# Reading a minibinder interface on erythropoietin

A phenylalanine stood out on this face of erythropoietin, at the point where a loop entered a helix, with arginines scattered around the site. The target came from perching birds (Passeriformes), and the binder was a 70-residue minibinder. All structures and outcomes here came from computation rather than experiment.

Target sequence: MERFILEARDAERGTAGCGPHCDLPEAVAVPDPGVNFNLWRSLDAGSRAQEVARGQAALAAAVLRARELLRDPRVRPSLDRAYGAARSLARLLRGLPAPAPPPASPPAPVRVRTLPRLLGVLSRFLRGKVRLYLADTCPR

Starting binder: NYSLEELIKLEIIKIEKLEDSEESEEDIEELAKEFKDHLYILAESFKEDDGEMEVTDNGISYRLTFKAQQ

Modelled complex:
Amino acid sequence: MERFILEARDAERGTAGCGPHCDLPEAVAVPDPGVNFNLWRSLDAGSRAQEVARGQAALAAAVLRARELLRDPRVRPSLDRAYGAARSLARLLRGLPAPAPPPASPPAPVRVRTLPRLLGVLSRFLRGKVRLYLADTCPR
Amino acid sequence: NYSLEELIKLEIIKIEKLEDSEESEEDIEELAKEFKDHLYILAESFKEDDGEMEVTDNGISYRLTFKAQQ
Repeated sequence: MERFILEARDAERGTAGCGPHCDLPEAVAVPDPGVNFNLWRSLDAGSRAQEVARGQAALAAAVLRARELLRDPRVRPSLDRAYGAARSLARLLRGLPAPAPPPASPPAPVRVRTLPRLLGVLSRFLRGKVRLYLADTCPR
Repeated sequence: NYSLEELIKLEIIKIEKLEDSEESEEDIEELAKEFKDHLYILAESFKEDDGEMEVTDNGISYRLTFKAQQ
């Protein structure tokens, strides 16, 4: 887990202070990285696994979309790092053994219009929901 | 090493309500009491770098601001 957080952090830092070449020509939908504590506590382990796996798959797709939209070589290393980390984690999370309950009220997507904002969402999702899921699933 | 209360006193975690509130101190104290372990885990995920994120509890949104530890 720490490796993915470091990769996302480094990708986010690589876009610090970038200008218009980090503007997305269209808004990209991402999951809300914020944590609703009451909702989180009300979910069973399978529902938490589903939310984390769906959210990470959406983030991998969003980073891939951003890579298609932004062709500037100055941001390519950050996009490649972020996509590699996001895709690898999305694959690992799809292997989680959880029955798929009927969808509850899915969280509303957030729309981002810049690469730094997109990578900030990826970073917060990893540090928040993913880390909380692993902590709850693997208590010490 | 540090309890959540100590992290707040050291300004390693700052908890702020995002919307208006005359009672923000009470709501923040209740959040810290009820979700101590979760807040600690979130703070640990920022131990090597400063950052912020949002959480929601009972319909109230908060900004958590984290300062890198050490």

The binder's second helix surrounded that phenylalanine, target F37, and ran past target R127, R131 and L132, while its second strand paired with the backbone of target V35 and F37. Each variant mutated the reference, meaning the best binder so far.

## The helix and its flanking loops

The combination L31Y, L42I, S45T and G51A was predicted to impair recognition severely. In the reference, binder L31 and L42 lay against target F37, and binder S45 hydrogen-bonded to target R127. Branching near the backbone at positions 42 and 45 may have crowded the interface, but the variant gave no reliable pose to check.

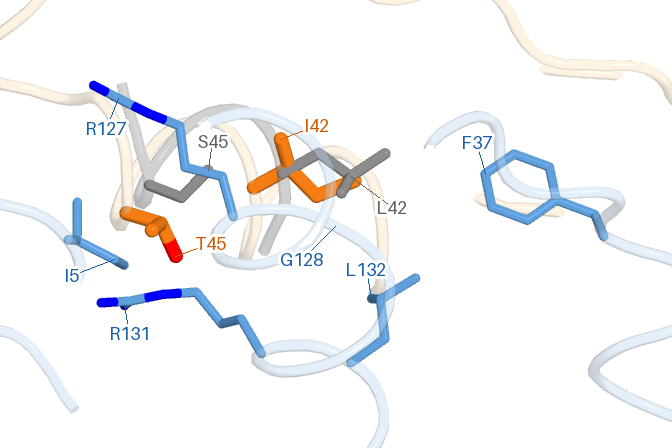
S45T and L42I overlaid on the reference pose near target F37, R127 and L132, with old side chains gray, new ones orange and target residues blue. Here and below, any dashes link polar atoms that lie close in one sampled model; some don't hold up in repeat predictions, and the text doesn't count them.

With F35V, H38W, L42M and M53K in place, modelled binding was far weaker. Binder F35, H38 and L42 had all touched target F37, so much of the ring's enclosure changed at once. The binder could not be placed with confidence, leaving the cause open.

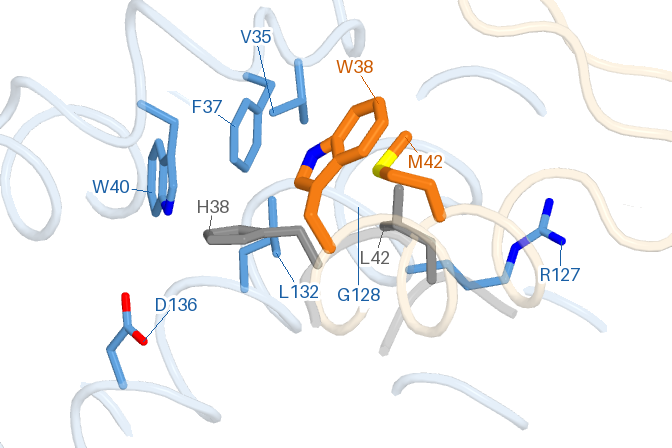
H38W and L42M near target F37, W40 and L132.

For the L31H, E34D, F35Y and N58S variant, predicted binding strength shrank. Binder Y35 gained hydrogen bonds to target N38 and R41, but the shorter acid at 34 lost its salt bridge to target R41. Binder positions 56 and 58 also lost backbone hydrogen bonds to target F37 and N38, respectively, suggesting a loosened strand end.

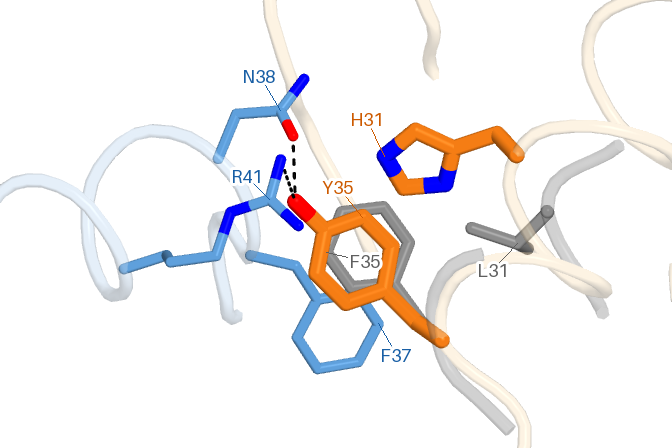
F35Y and L31H beside target F37, N38 and R41.

With E34K, L39Y, D49Q and E52T, the computed complex seemed much more loosely bound. Binder E34 and D49 had formed salt bridges with target R41 and R127. Removing acids beside an arginine-rich surface plausibly cost attraction, although no trustworthy pose emerged.

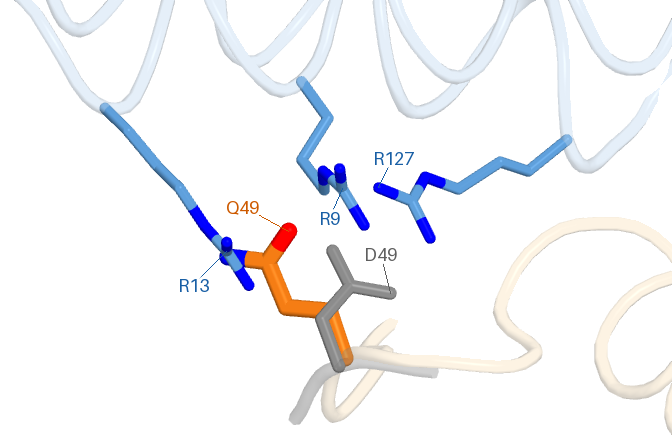
D49Q overlaid on the reference pose near target R9, R13 and R127.

## The helix and strand together

Once F35N, F46Y, M53Q and T56I were made, predicted recognition improved greatly, and this variant became the reference. Binder M53 had only grazed the target, whereas glutamine's amide allowed a hydrogen bond to the backbone of target R124. Binder N35 hydrogen-bonded to target R41, while binder Y46 and I56 kept their predecessors' contacts. Elsewhere, binder D49 added salt bridges to target R9 and R13, and binder S45 bonded to target R131. No single mutation could be credited.

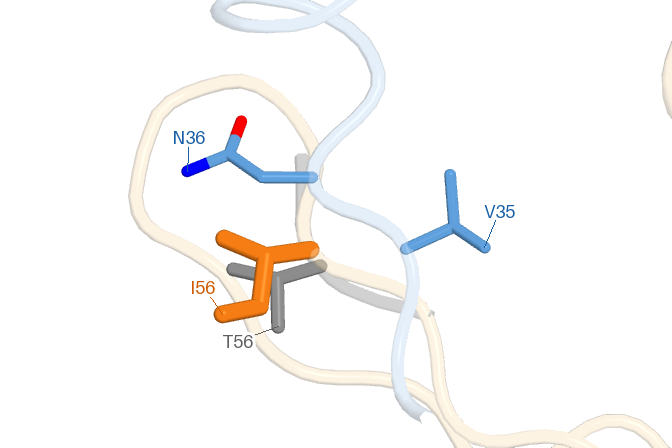
T56I beside target V35 and N36.

With N35F, H38R, E48D and D57Y in place, computed binding was weaker. Binder R38 formed a salt bridge with target D136 but approached the like charge of target R48. Binder positions 35 and 57 gave up polar contacts with target R41, and the shortened acid at 48 lost its bridge to target R9.

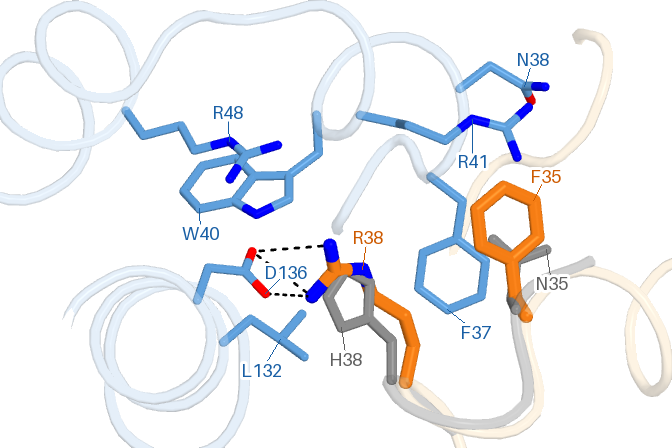
H38R and N35F among target F37, R41, R48 and D136.

For the I41M and S45F variant, expected binding strength fell sharply. Binder I41 had rested on target R131, L132 and A135, and binder S45 had hydrogen-bonded to target R127 and R131. Phenylalanine lacks serine's hydroxyl and probably needed more room, though there was no dependable pose to confirm this.

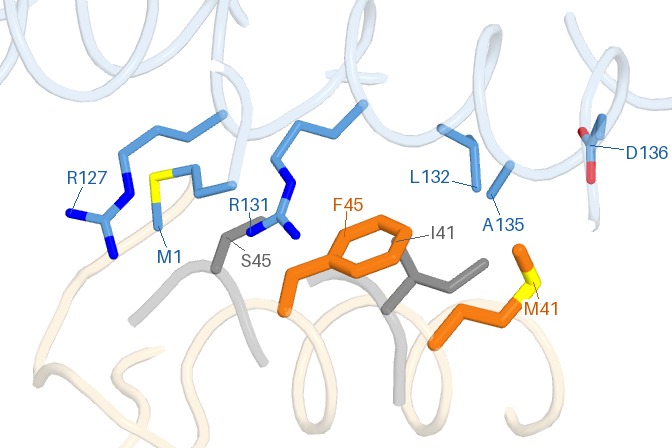
S45F and I41M facing target R127, R131, L132 and A135.

With E44D and D57F, the modelled complex seemed more tightly bound, and both mutations entered the reference. Binder D44 formed a salt bridge with target R131, which the longer glutamate had merely brushed. Position 57 traded a salt bridge to target R41 for aromatic packing against target F37 and N38. Either change could have supplied the gain.

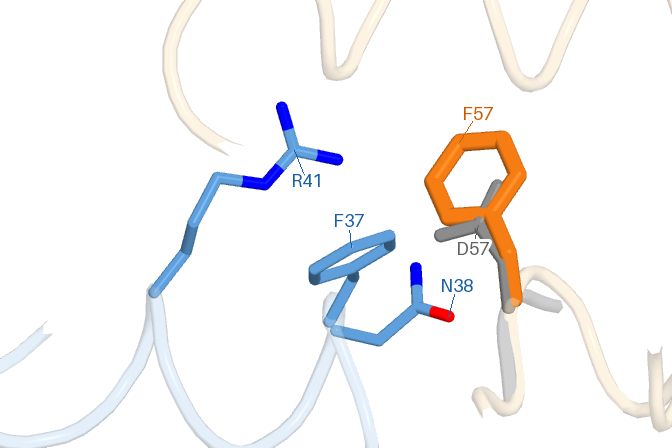
D57F beside target F37, N38 and R41.

## The acidic loop and positions beyond it

Making E48D and S61K was predicted to worsen recognition. Binder position 48 lost its glancing contact with target R9 and R13, and position 61 had no stable partner before or after. Binder S45 lost its bond to target R131, but the mutated sites themselves explained little.

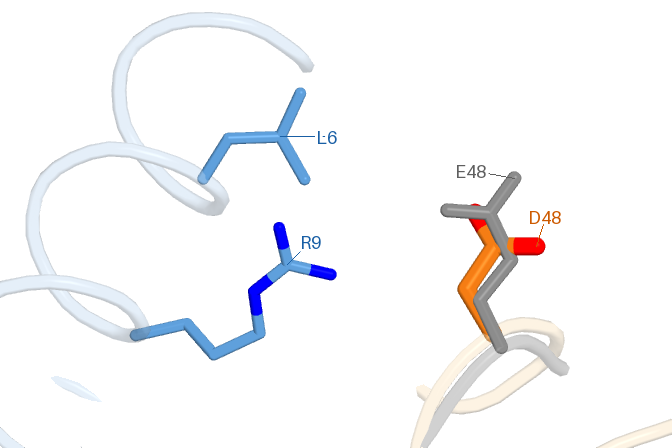
E48D near target L6 and R9.

With L42M and E48D in place, predicted binding was about the same as for the reference. Binder M42 kept target L132 and exchanged target G128 for V35 and F37, suggesting room for another flexible hydrophobic side chain. Binder D48 remained at the fringe.

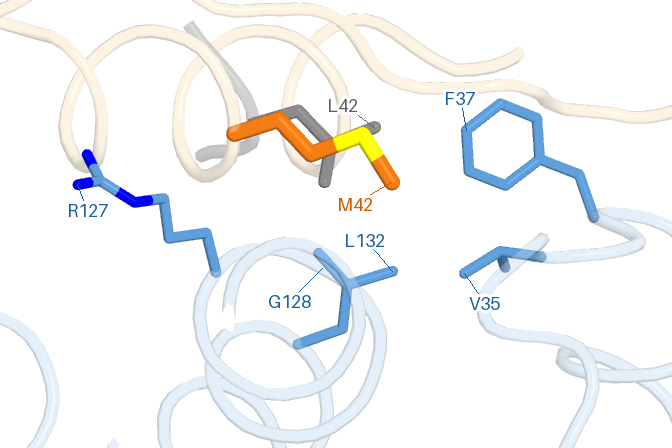
L42M among target V35, F37, G128 and L132.

For the A32I and E48D variant, computed binding strength dropped steeply. Neither residue at binder position 32 steadily touched the target, yet binder L31 lost target F37 and binder H38 lost its hydrogen bond to target D136. Since E48D had just been tolerated, the bulkier isoleucine may have disturbed how the helix sat.

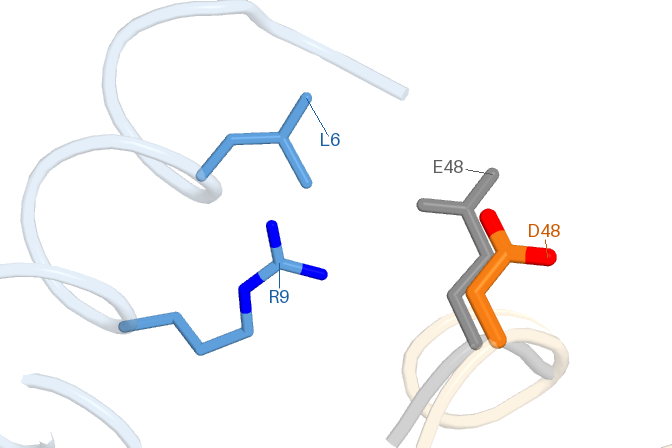
E48D in the A32I variant, near target L6 and R9.

With S24T and E48D, the modelled complex seemed about as tightly bound as the reference. Binder position 24 stayed off the interface, and position 48 lost only marginal contacts. This suggested that E48D alone cost little.

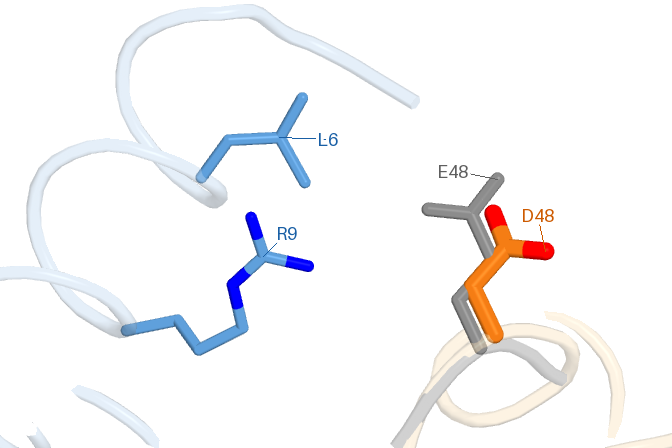
E48D in the S24T variant, near target L6 and R9.

## The strand edge and neighbouring helix

When Q53L and F57W were made, predicted recognition continued essentially unaltered. Binder L53 still leaned on target R124 without the hydrogen bond, while the larger ring of binder W57 also reached target R41. Loss and gain may have cancelled, or both may have been small.

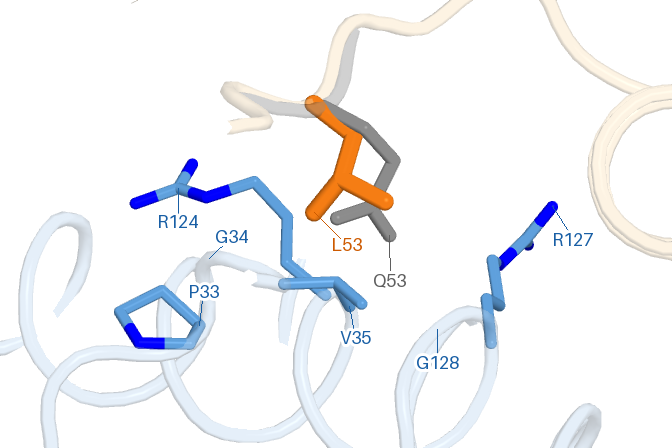
Q53L near target P33, V35 and R124.

With D44S and I56Y in place, expected binding roughly matched the reference. Binder S44 held target R131 through a hydrogen bond instead of a salt bridge. Binder Y56 preserved the backbone pairing and added contacts with target D32 and G34, including a hydrogen bond to the aspartate, without net benefit to the variant.

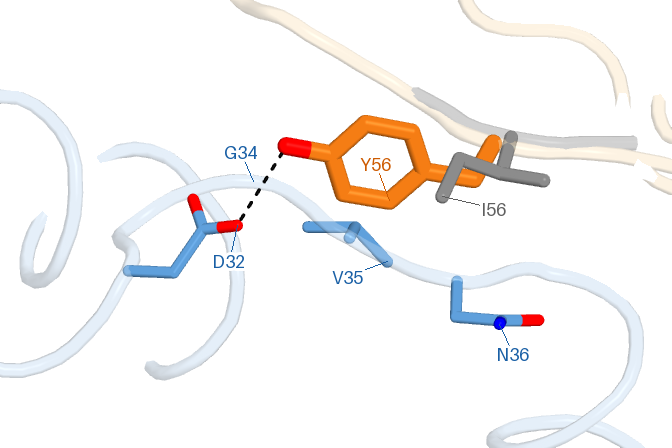
I56Y along target D32, G34, V35 and N36.

For the H38Y and Q53M variant, modelled binding strength declined. Both new side chains touched more of the target, but position 38 lost its hydrogen bond to target D136, and position 53 its bond to the backbone of target R124. Binder S45 also stopped bonding to target R131. Extra packing apparently did not repay these polar losses.

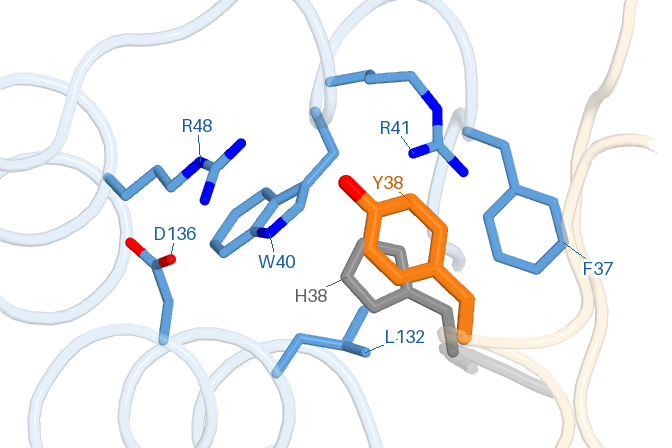
H38Y among target F37, W40, R41, L132 and D136.

With E34H, Q53L, F57P and N58D, the predicted complex seemed far looser. Binder F57 had covered target F37 and N38, and binder N58 had hydrogen-bonded to target N38. Proline removed the aromatic ring and may have distorted the strand, but the pose was too uncertain to tell.

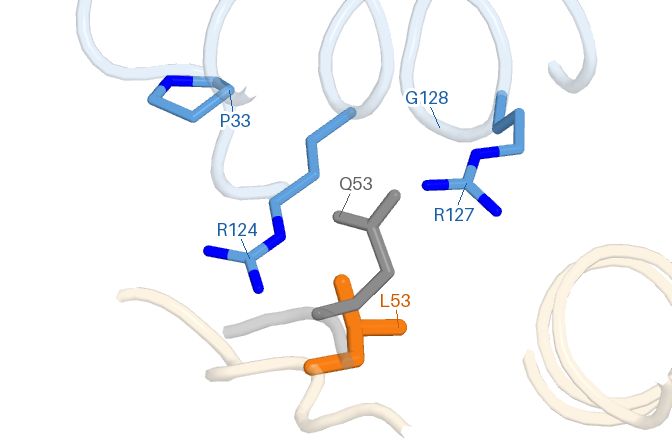
Q53L near target P33, R124, R127 and G128.

Making L39V and I56M left computed recognition about the same. The smaller binder V39 still reached target F37, and binder M56 retained the strand pairing, as one might expect of bonds made by the backbone.

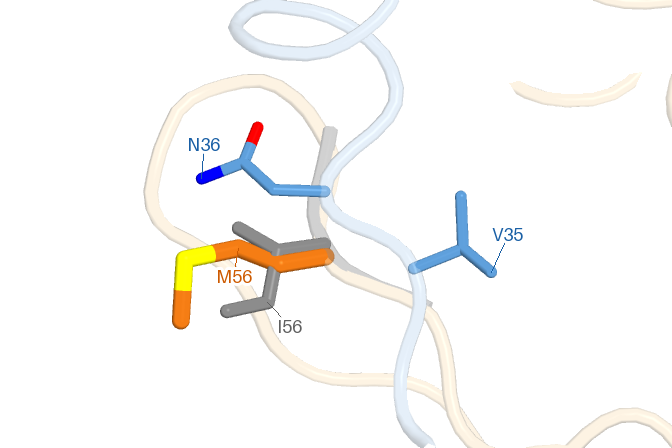
I56M beside target V35 and N36.

## What the whole site wanted

The best design carried F35N, E44D, F46Y, M53Q, T56I and D57F. It was predicted to bind far better than the starting binder, with a confidently modelled interface.

Final binder: NYSLEELIKLEIIKIEKLEDSEESEEDIEELAKENKDHLYILADSYKEDDGEQEVIFNGISYRLTFKAQQ

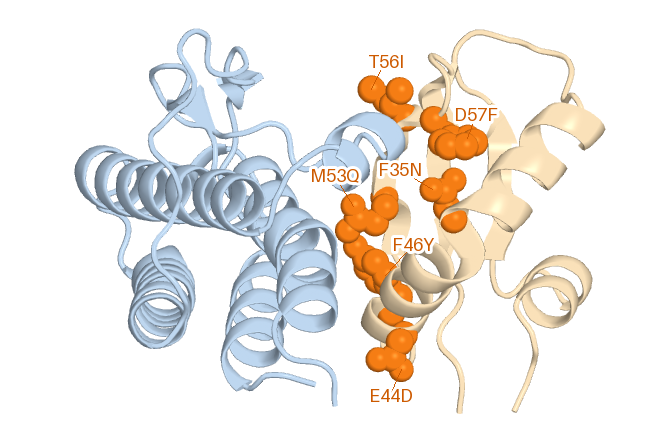
The final complex, with the target pale blue, the binder pale orange and side chains that differ from the start as orange spheres.

The predictions favored a largely hydrophobic enclosure for target F37, including binder L31, L39, V55 and an aromatic residue at 57, with binder I41 and L42 covering target L132. They also favored backbone pairing from binder positions 54 and 56 to target V35 and F37, which tolerated varied side chains at 56.

Around this core, the preferred designs placed polar groups closely: a small serine at 45 for target R127 and R131, aspartate at 49 for target R9, R13 and R127, and histidine at 38 for target D136. Aspartate or serine at 44 suited target R131. Asparagine at 35 and glutamine at 53 belonged to the largest gain, although leucine at 53 was tolerated alongside binder W57.

The predictions argued against bulk at binder positions 32, 38 and 45, proline at 57, and stripping away the acids that faced the target's arginines. Each warning rested on variants with several mutations, and so remained an inference.